A protein surface that mixes greasy side chains with positive charges asks two things of a binder: cover the hydrophobic parts, and leave the charged groups with either water or a partner. The site considered here, on a DUF4154 domain-containing protein from Burkholderiales, is such a surface. Its helices carry aromatic and aliphatic residues, and arginines stand on the neighbouring strands and loops.

The target sequence: MSLPVVRACMRAALLAAWLGVSSWCAAQGGGQGAEYQVKAAFLYKFAGYVEWPEEAGGAVDAPFTIAVLGSEPLAVELQQVVSGRTLADRSVTVRRLRFGDSLAGVHVLFLGQAETPPPDQLRQWTRHRPVLVVSESEGALHAGSMINFVIVERRVRFEIALDTAEANGLRLSSRLLAVAQKVTAAGAP

The starting design, a helical minibinder of 67 residues: SDSDQQNEVLLNLFKKFALAALAAGSEKAADDAFEQPIPMLDYEYLRRAREFHEEILAEIRRRAAEQ

The two are predicted to dock like this:
């Protein structure tokens, strides 16, 4: 009778499922992989705590655009996070940019470490634009960033430059401010 | 709604890491996975995350006791 064959097939299928999960987790959890998965999820979550002014983001039916500068790992994870989802009834698009590209239609700009223009150039590129600037670099809140990821006790946390966000016409929810590692209301070098 | 979609993303990420912690038999990894999204989950989703976390911890302990 084929009962031993059926049992062997079931065990092989369960083992394959386990090995697939373990291999996928190892590939995603190799330090930076897991970090970028968390950052991408928080980046998508941040959009629900921010109100853009009416003139932001292009036409009414235009997508909600998240632009990524200098981090392919984040762009990849973010694309997976937003796939098939909406923000404010708009489809979500991930764009890869280089420094100096047009920010027209961009709602969120992420600044990765693979391209780090001087702070004065970053301020000039993003000033007076209703774009949420998010970064992951020490000192970035003094260079025009509004939210900066930091690692605290091996966890992803973030700091907020509230005055910078408000100066660019963005309104941040008090709920987001309450969970931030640090909030600065008056920017100082 | 947008808020529900955003919470589901965080909840699913936690569950993914919690299952990896179960496979590793590590209560510390399960605790770390749970603590990561706490600041950003709305109450309904945090309650569901806590329930799943407790189930994962119980299963880790059950497997350890069988050894």
């Amino acid at each position: 009778m084929s009962l031993p064959v059926v049992r062997a097939c079931m065990r092989a299928a369960l083992l394959a499922a386990w090995l697939g999960v373990s291999s996928w987790c190892a590939a995603q959890g190799g330090g930076q992989g897991a970090e970028y998965q968390v950052k991408a999820a928080f980046l998508y979550k941040f959009a629900g705590y921010v109100e853009w002014p009416e003139e932001a983001g292009g036409a009414v039916d235009a997508p909600f655009t998240i632009a990524v500068l200098g981090s392919e790992p984040l762009a990849v994870e973010l694309q997976q996070v937003v796939s098939g989802r909406t923000l404010a009834d708009r489809s979500v698009t991930v764009r890869r940019l280089r420094f100096g590209d047009s920010l027209a239609g961009v709602h969120v700009l992420f600044l990765g470490q693979a391209e780090t223009p001087p702070p004065d150039q970053l301020r000039q590129w993003t000033r007076h634009r209703p774009v949420l600037v998010v970064s992951e670099s020490e000192g970035a809140l003094h260079a025009g960033s509004m939210i900066n990821f930091v690692i605290v006790e091996r966890r992803v946390r973030f700091e907020i430059a509230l005055d910078t966000a408000e100066a660019n016409g963005l309104r941040l929810s008090s709920r987001l401010l309450a969970v931030a590692q640090k909030v600065t209301a008056a920017g100082a070098p | 709604s947008d808020s529900d979609q955003q919470n589901e993303v965080l909840l699913n990420l936690f569950k993914k890491f919690a299952l990896a912690a179960l496979a590793a038999g590590s209560e510390k990894a399960a605790d770390d996975a749970f603590e990561q999204p706490i600041p950003m989950l709305d109450y309904e989703y945090l309650r569901r995350a806590r329930e799943f976390h407790e189930e994962i911890l119980a299963e880790i302990r059950r497997r350890a006791a069988e050894q």

All structures and binding effects here are computed, and would need experiments to confirm them. Each round makes one or two mutations in the template, meaning the best design so far. At the outset, the binder's first helix lies along the target's helix from Ala34 to Lys45 and reaches the loop around Thr86. Its second helix meets the target's Phe42 and the strand around Arg155.

Round 1 makes two mutations in the binder, Gln5→Arg and Pro39→Leu. Their predicted effect is to reduce binding sharply relative to the template. Gln5, on the first helix, hydrogen-bonds to the target's Tyr44 and Thr86 and rests against Arg85, while Pro39, on the second, leans on the target's Val179. The variant cannot be placed reliably on the target. An arginine beside Arg85 might be repelled, and leucine might not fit where proline does, but this pair cannot separate those possibilities.

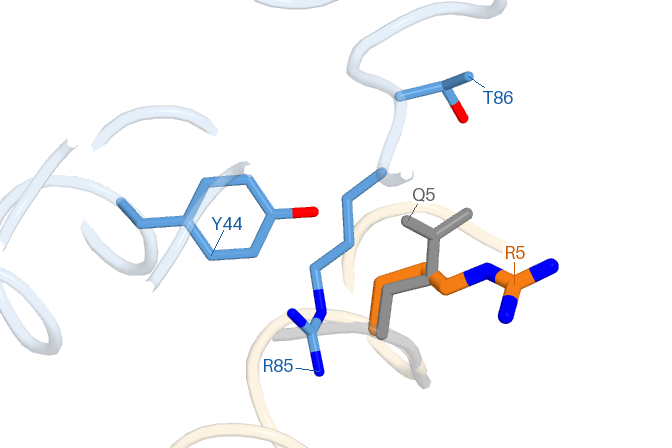
Gln5→Arg laid onto the template's pose near the target's Tyr44, Arg85 and Thr86, with the old side chain gray, the new one orange and target residues blue. Here and below, any dashes link polar atoms that lie close in one sampled model; the text counts only contacts that most of the models share.

Round 2 combines Ile38→Ala in the second helix with Ala64→Glu in the third. In the model, the pair appears highly beneficial to binding. Neither position makes lasting contact with the target, before or after, but the interface adjusts elsewhere. The binder's Asp2 gains a hydrogen bond to Thr86, Gln5 settles against Tyr44, and Glu35 trades its salt bridge with Arg155 for a backbone hydrogen bond with Arg157. The binder's Pro39 and Met40 lose touch with Val179 and Tyr49, respectively.

The effect may be indirect, perhaps a change in how the helices sit, though the contacts do not really explain its size. Neither mutation can be credited alone, and both pass into the template.

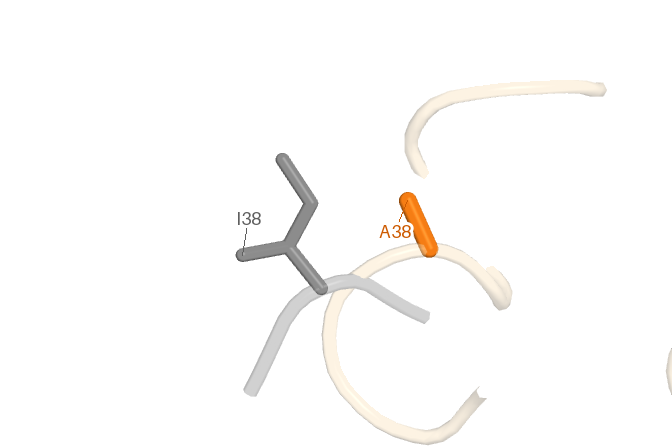
Ile38→Ala, with no target residue near enough to be drawn.

Round 3 pairs Gln5→Glu with Pro39→Phe. Against the template, predicted binding is far weaker. The template's Gln5 hydrogen-bonds to Tyr44 and Thr86, and its Pro39 now lies against the target's Arg157. The variant has no trustworthy bound structure to compare with this. The added charge, the added bulk or both could be responsible.

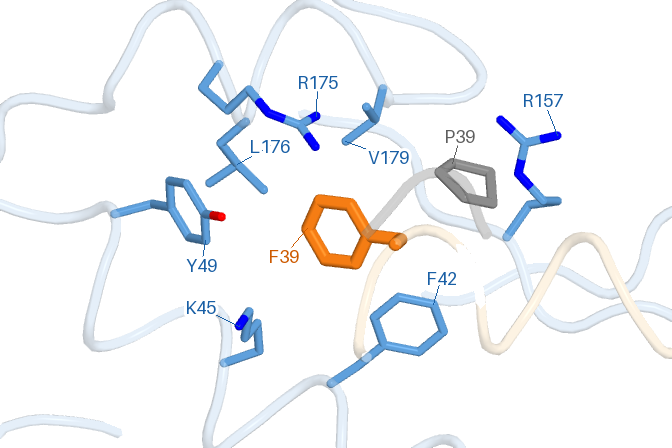
Pro39→Phe among target residues including Phe42, Tyr49, Arg157 and Val179.

Round 4 lengthens an acidic side chain on the second helix with Asp32→Glu. If this mutation is made, binding is expected to be poorer. Asp32 forms salt bridges with the target's Arg154 and Arg155, whereas glutamate keeps only Arg154. The binder's Glu35 picks up Arg155, and its Asp2 loses the hydrogen bond to Thr86. Since the charge is unchanged, reach is the likely issue: the shorter side chain seems to hold its carboxylate where both arginines can share it.

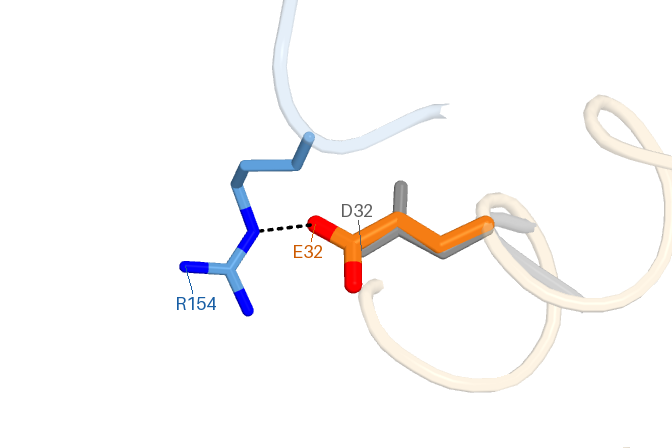
Asp32→Glu beside the target's Arg154, with the old binder laid onto the new pose.

Round 5 tries Glu35→Asp together with Pro39→Phe. Carrying both, the design is predicted to be a much weaker binder than the template. Glu35 normally lies along the target's Arg155 and makes a backbone hydrogen bond with Arg157, the residue that Pro39 also touches. Both mutations therefore face the same strand, and the model finds no convincing way to seat the result. The share due to the shorter acid is unknown.

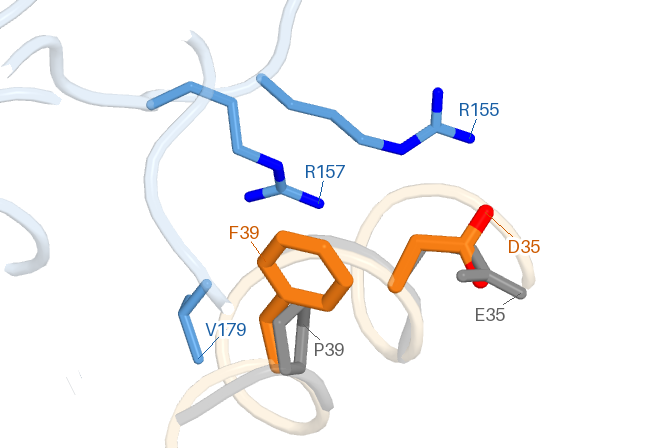
Pro39→Phe and Glu35→Asp laid onto the template's pose, near the target's Arg155, Arg157 and Val179.

Round 6 replaces two charges with amides, Lys16→Gln and Glu59→Gln. Given these, the model expects greatly diminished binding. Lys16, on the first helix, rests on the target's Cys25 and hydrogen-bonds to Gln37, while Glu59, on the third, only grazes the target's Ala12. That makes the lysine the more obvious suspect, but the variant's placement is uncertain and neither change is isolated.

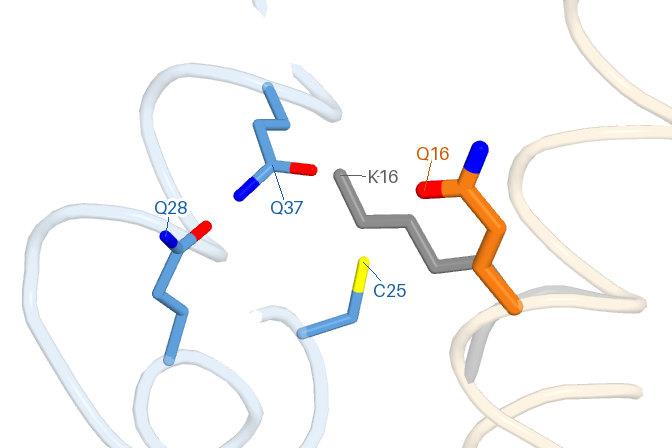
Lys16→Gln laid onto the template's pose, with the target's Cys25, Gln28 and Gln37.

Round 7 takes Pro39→Phe by itself. What it does to computed binding is cut it severely. Where proline sits against the target's Arg157, phenylalanine leaves the binder without a dependable pose. This mutation alone would be enough to account for rounds 3 and 5, though that does not clear its partners. Proline is compact and constrains the backbone, and a larger residue may crowd the target or reshape the end of the helix. Either reading also fits the leucine variant of round 1.

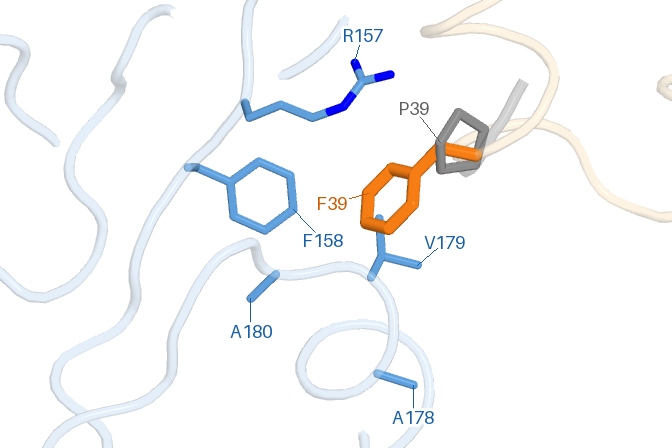
Pro39→Phe laid onto the template's pose, near target residues including Arg157, Phe158 and Val179.

Round 8 does the same for Gln5→Glu. On its own, it appears strongly detrimental to predicted binding. Glutamine hydrogen-bonds to Tyr44 and to both the side chain and backbone of Thr86, but glutamate merely brushes these target residues and Arg85. The binder shifts, and its Asp42 loses a salt bridge with Arg175.

An acid near Arg85 might look attractive, and the two side chains have nearly the same shape. However, an amide can both donate and accept hydrogen bonds, while a carboxylate only accepts. The site probably wants that dual ability, which the arginine side chain of round 1 also lacks.

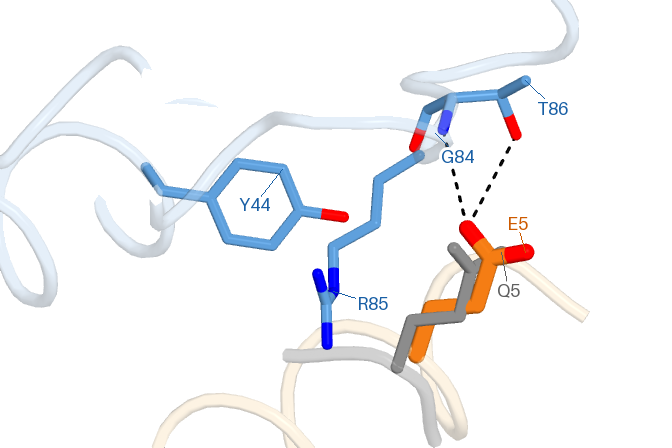
Gln5→Glu with the target's Tyr44, Gly84, Arg85 and Thr86.

Round 9 introduces Pro37→Phe in the second helix. Compared with the template, modelled binding is stronger. Proline hardly reaches the target's Phe42, whereas the new ring packs against both Phe42 and Val38. Covering that hydrophobic patch seems to outweigh the loss of a backbone hydrogen bond between the binder's Gln36 and Arg157. The same substitution thus has opposite effects two residues apart, presumably because of what each position faces. Phe37 joins the template.

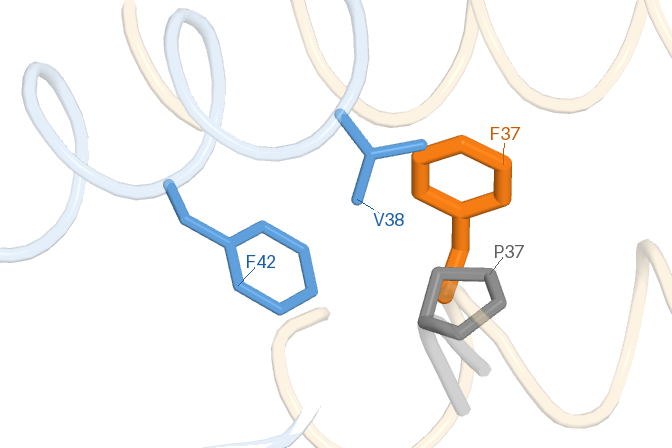
Pro37→Phe with the target's Val38 and Phe42.

Round 10 couples Lys28→Glu, also in the second helix, with the reversal Phe37→Pro. If both are made, binding is likely to be poorer, according to the model. Lys28 sits near the target's like-charged Arg154, and glutamate turns that encounter into a salt bridge. The pose shifts, and the binder also gains contacts from Asp32 to Arg154 and from Gln36 and Pro39 to Arg157. Yet proline gives up the packing on Val38 and Phe42. In light of round 9, the lost ring is the likely cause, and the new contacts do not make up for it. What Glu28 would do alone remains open.

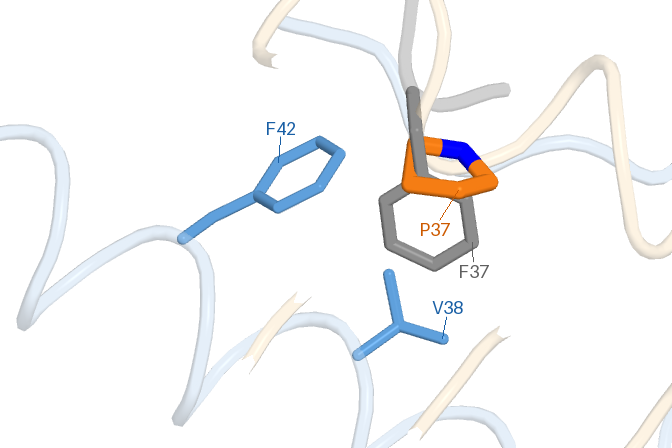
Phe37→Pro with the target's Val38 and Phe42.

Round 11 alters the start of the first helix with Asp2→Val and Gln5→Glu. With this pair, the design is expected to bind far more weakly than the template. Valine keeps Asp2's contact with the target's Leu87 but cannot reproduce its hydrogen bond to the Ala88 backbone. Glu5 still bonds to Thr86, but loses that residue's backbone as well as the packing on Tyr44 and Arg85. The binder moves, and its Met40 comes away from Val179. Round 8 suggests that Glu5 could explain the drop, leaving valine's part unclear.

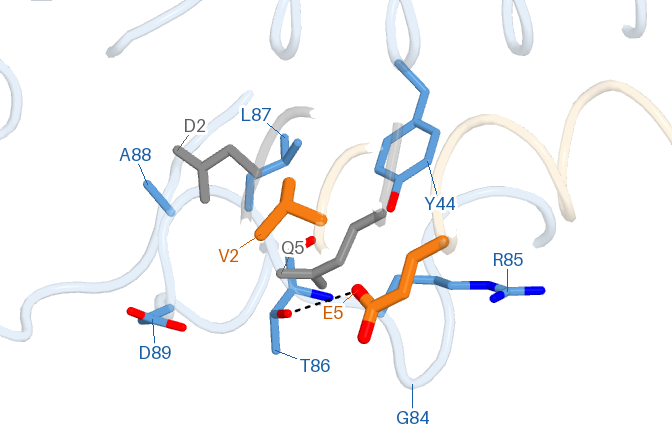
Gln5→Glu and Asp2→Val beside the target's Tyr44 and its loop from Gly84 to Asp89.

Round 12 moves to the far end of the first helix with Ala23→Lys. Given this mutation, the model expects essentially unaltered binding. Alanine rests on the target's Trp18, while lysine finds no stable partner. Losing that small contact apparently costs little, and the template stays as it is.

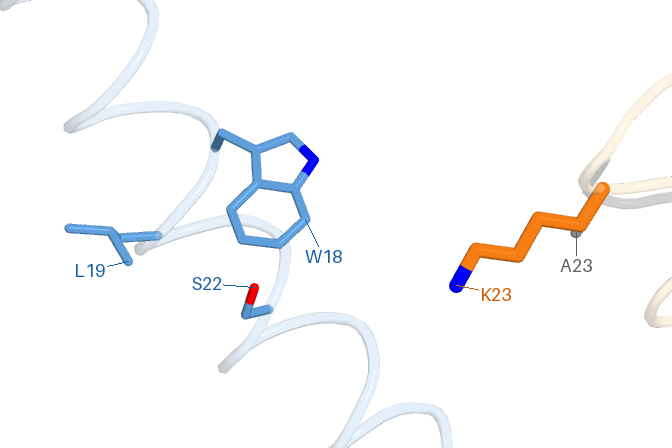
Ala23→Lys near the target's Trp18, Leu19 and Ser22.

Round 13 tries Ala23→Val at the same spot. Relative to the template, it does next to nothing to predicted binding. Although valine is hydrophobic, it too fails to hold the contact with Trp18. With both a charged and a branched replacement tolerated, this position looks peripheral. Alanine stays.

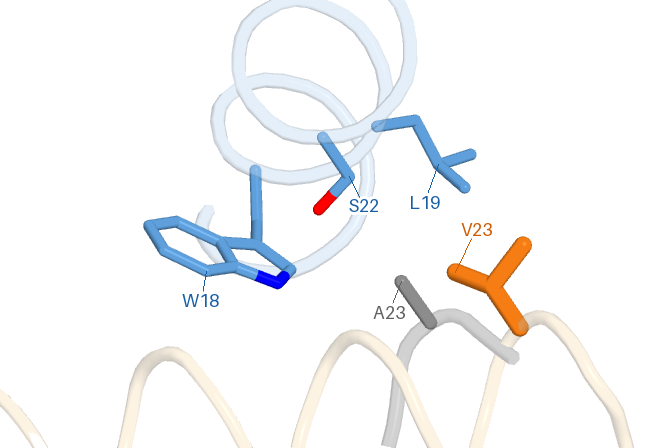
Ala23→Val near the target's Trp18, Leu19 and Ser22.

Round 14 makes Leu19→Arg, one turn back along the binder's helix. It appears inconsequential for computed binding and is not kept. Leucine only skims the target's Trp18, and arginine makes no persistent contact, which again suggests that this edge contributes little.

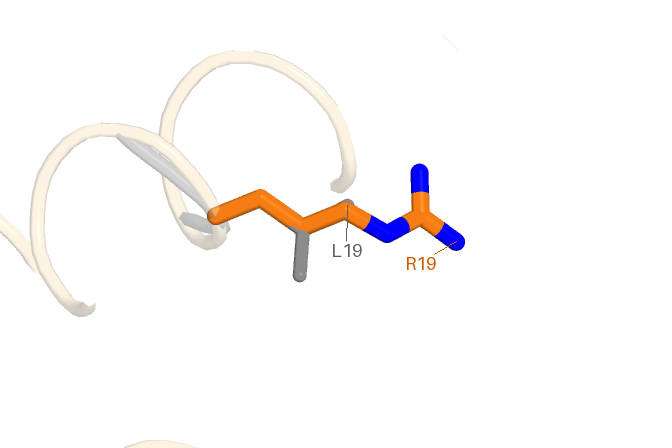
Leu19→Arg, with the old binder laid onto the new pose and no target residue close enough to draw.

Round 15 reverses a charge on the second helix with Asp31→Arg. Set against the template, predicted binding is about equivalent, so Asp31 remains. Neither side chain engages the target in a sustained way. A full charge reversal is tolerated here, right beside position 32, where one extra methylene is costly, probably because only the latter pairs with the target's arginines.

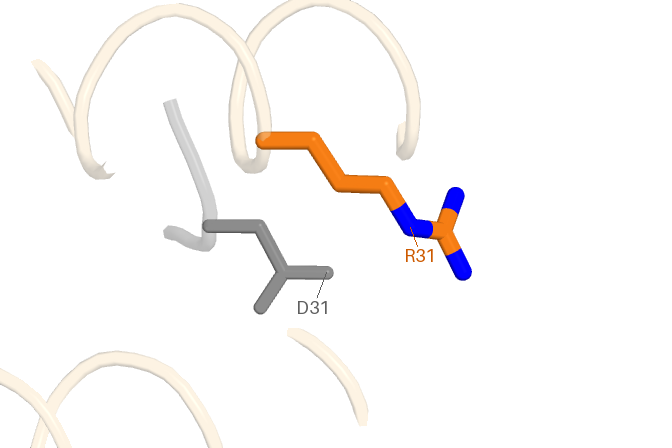
Asp31→Arg, with no target residue within drawing distance.

The best design overall is the one from round 9, carrying Pro37→Phe, Ile38→Ala and Ala64→Glu. It is predicted to bind far better than the starting design, and its interface is modelled with confidence.

Its sequence: SDSDQQNEVLLNLFKKFALAALAAGSEKAADDAFEQFAPMLDYEYLRRAREFHEEILAEIRRREAEQ

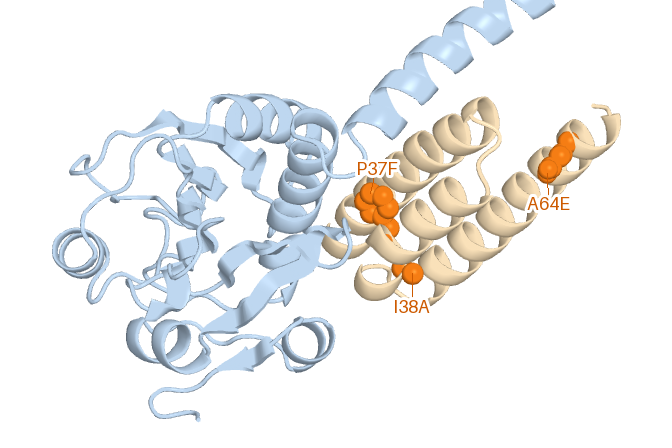
The final complex, with the target pale blue, the binder pale orange and the changed side chains Phe37, Ala38 and Glu64 as orange spheres.

For this target, the predictions favor a hydrophobic centre bordered by closely fitted polar groups. The binder's Val9, Leu10, Leu13 and Phe17 line the target's helix, Met40 nestles among Phe42, Phe46 and Phe158, and an aromatic ring at binder position 37 covers Val38 and Phe42. At the borders, they favor a neutral amide at position 5 for Tyr44 and Thr86, a short acid at 32 for the Arg154 and Arg155 region, and proline at 39. The best design also pairs its Asp42 with the target's Lys45 and Arg175. Ala38 and Glu64 are best kept together, as are Lys16 and Glu59, since their separate effects are unknown.

The changes to avoid are a charge at position 5, bulk at 39, a longer acid at 32, and giving up the ring at 37 even with a new salt bridge elsewhere. Positions 19, 23 and 31 tolerate the replacements tried, but offer no predicted gain.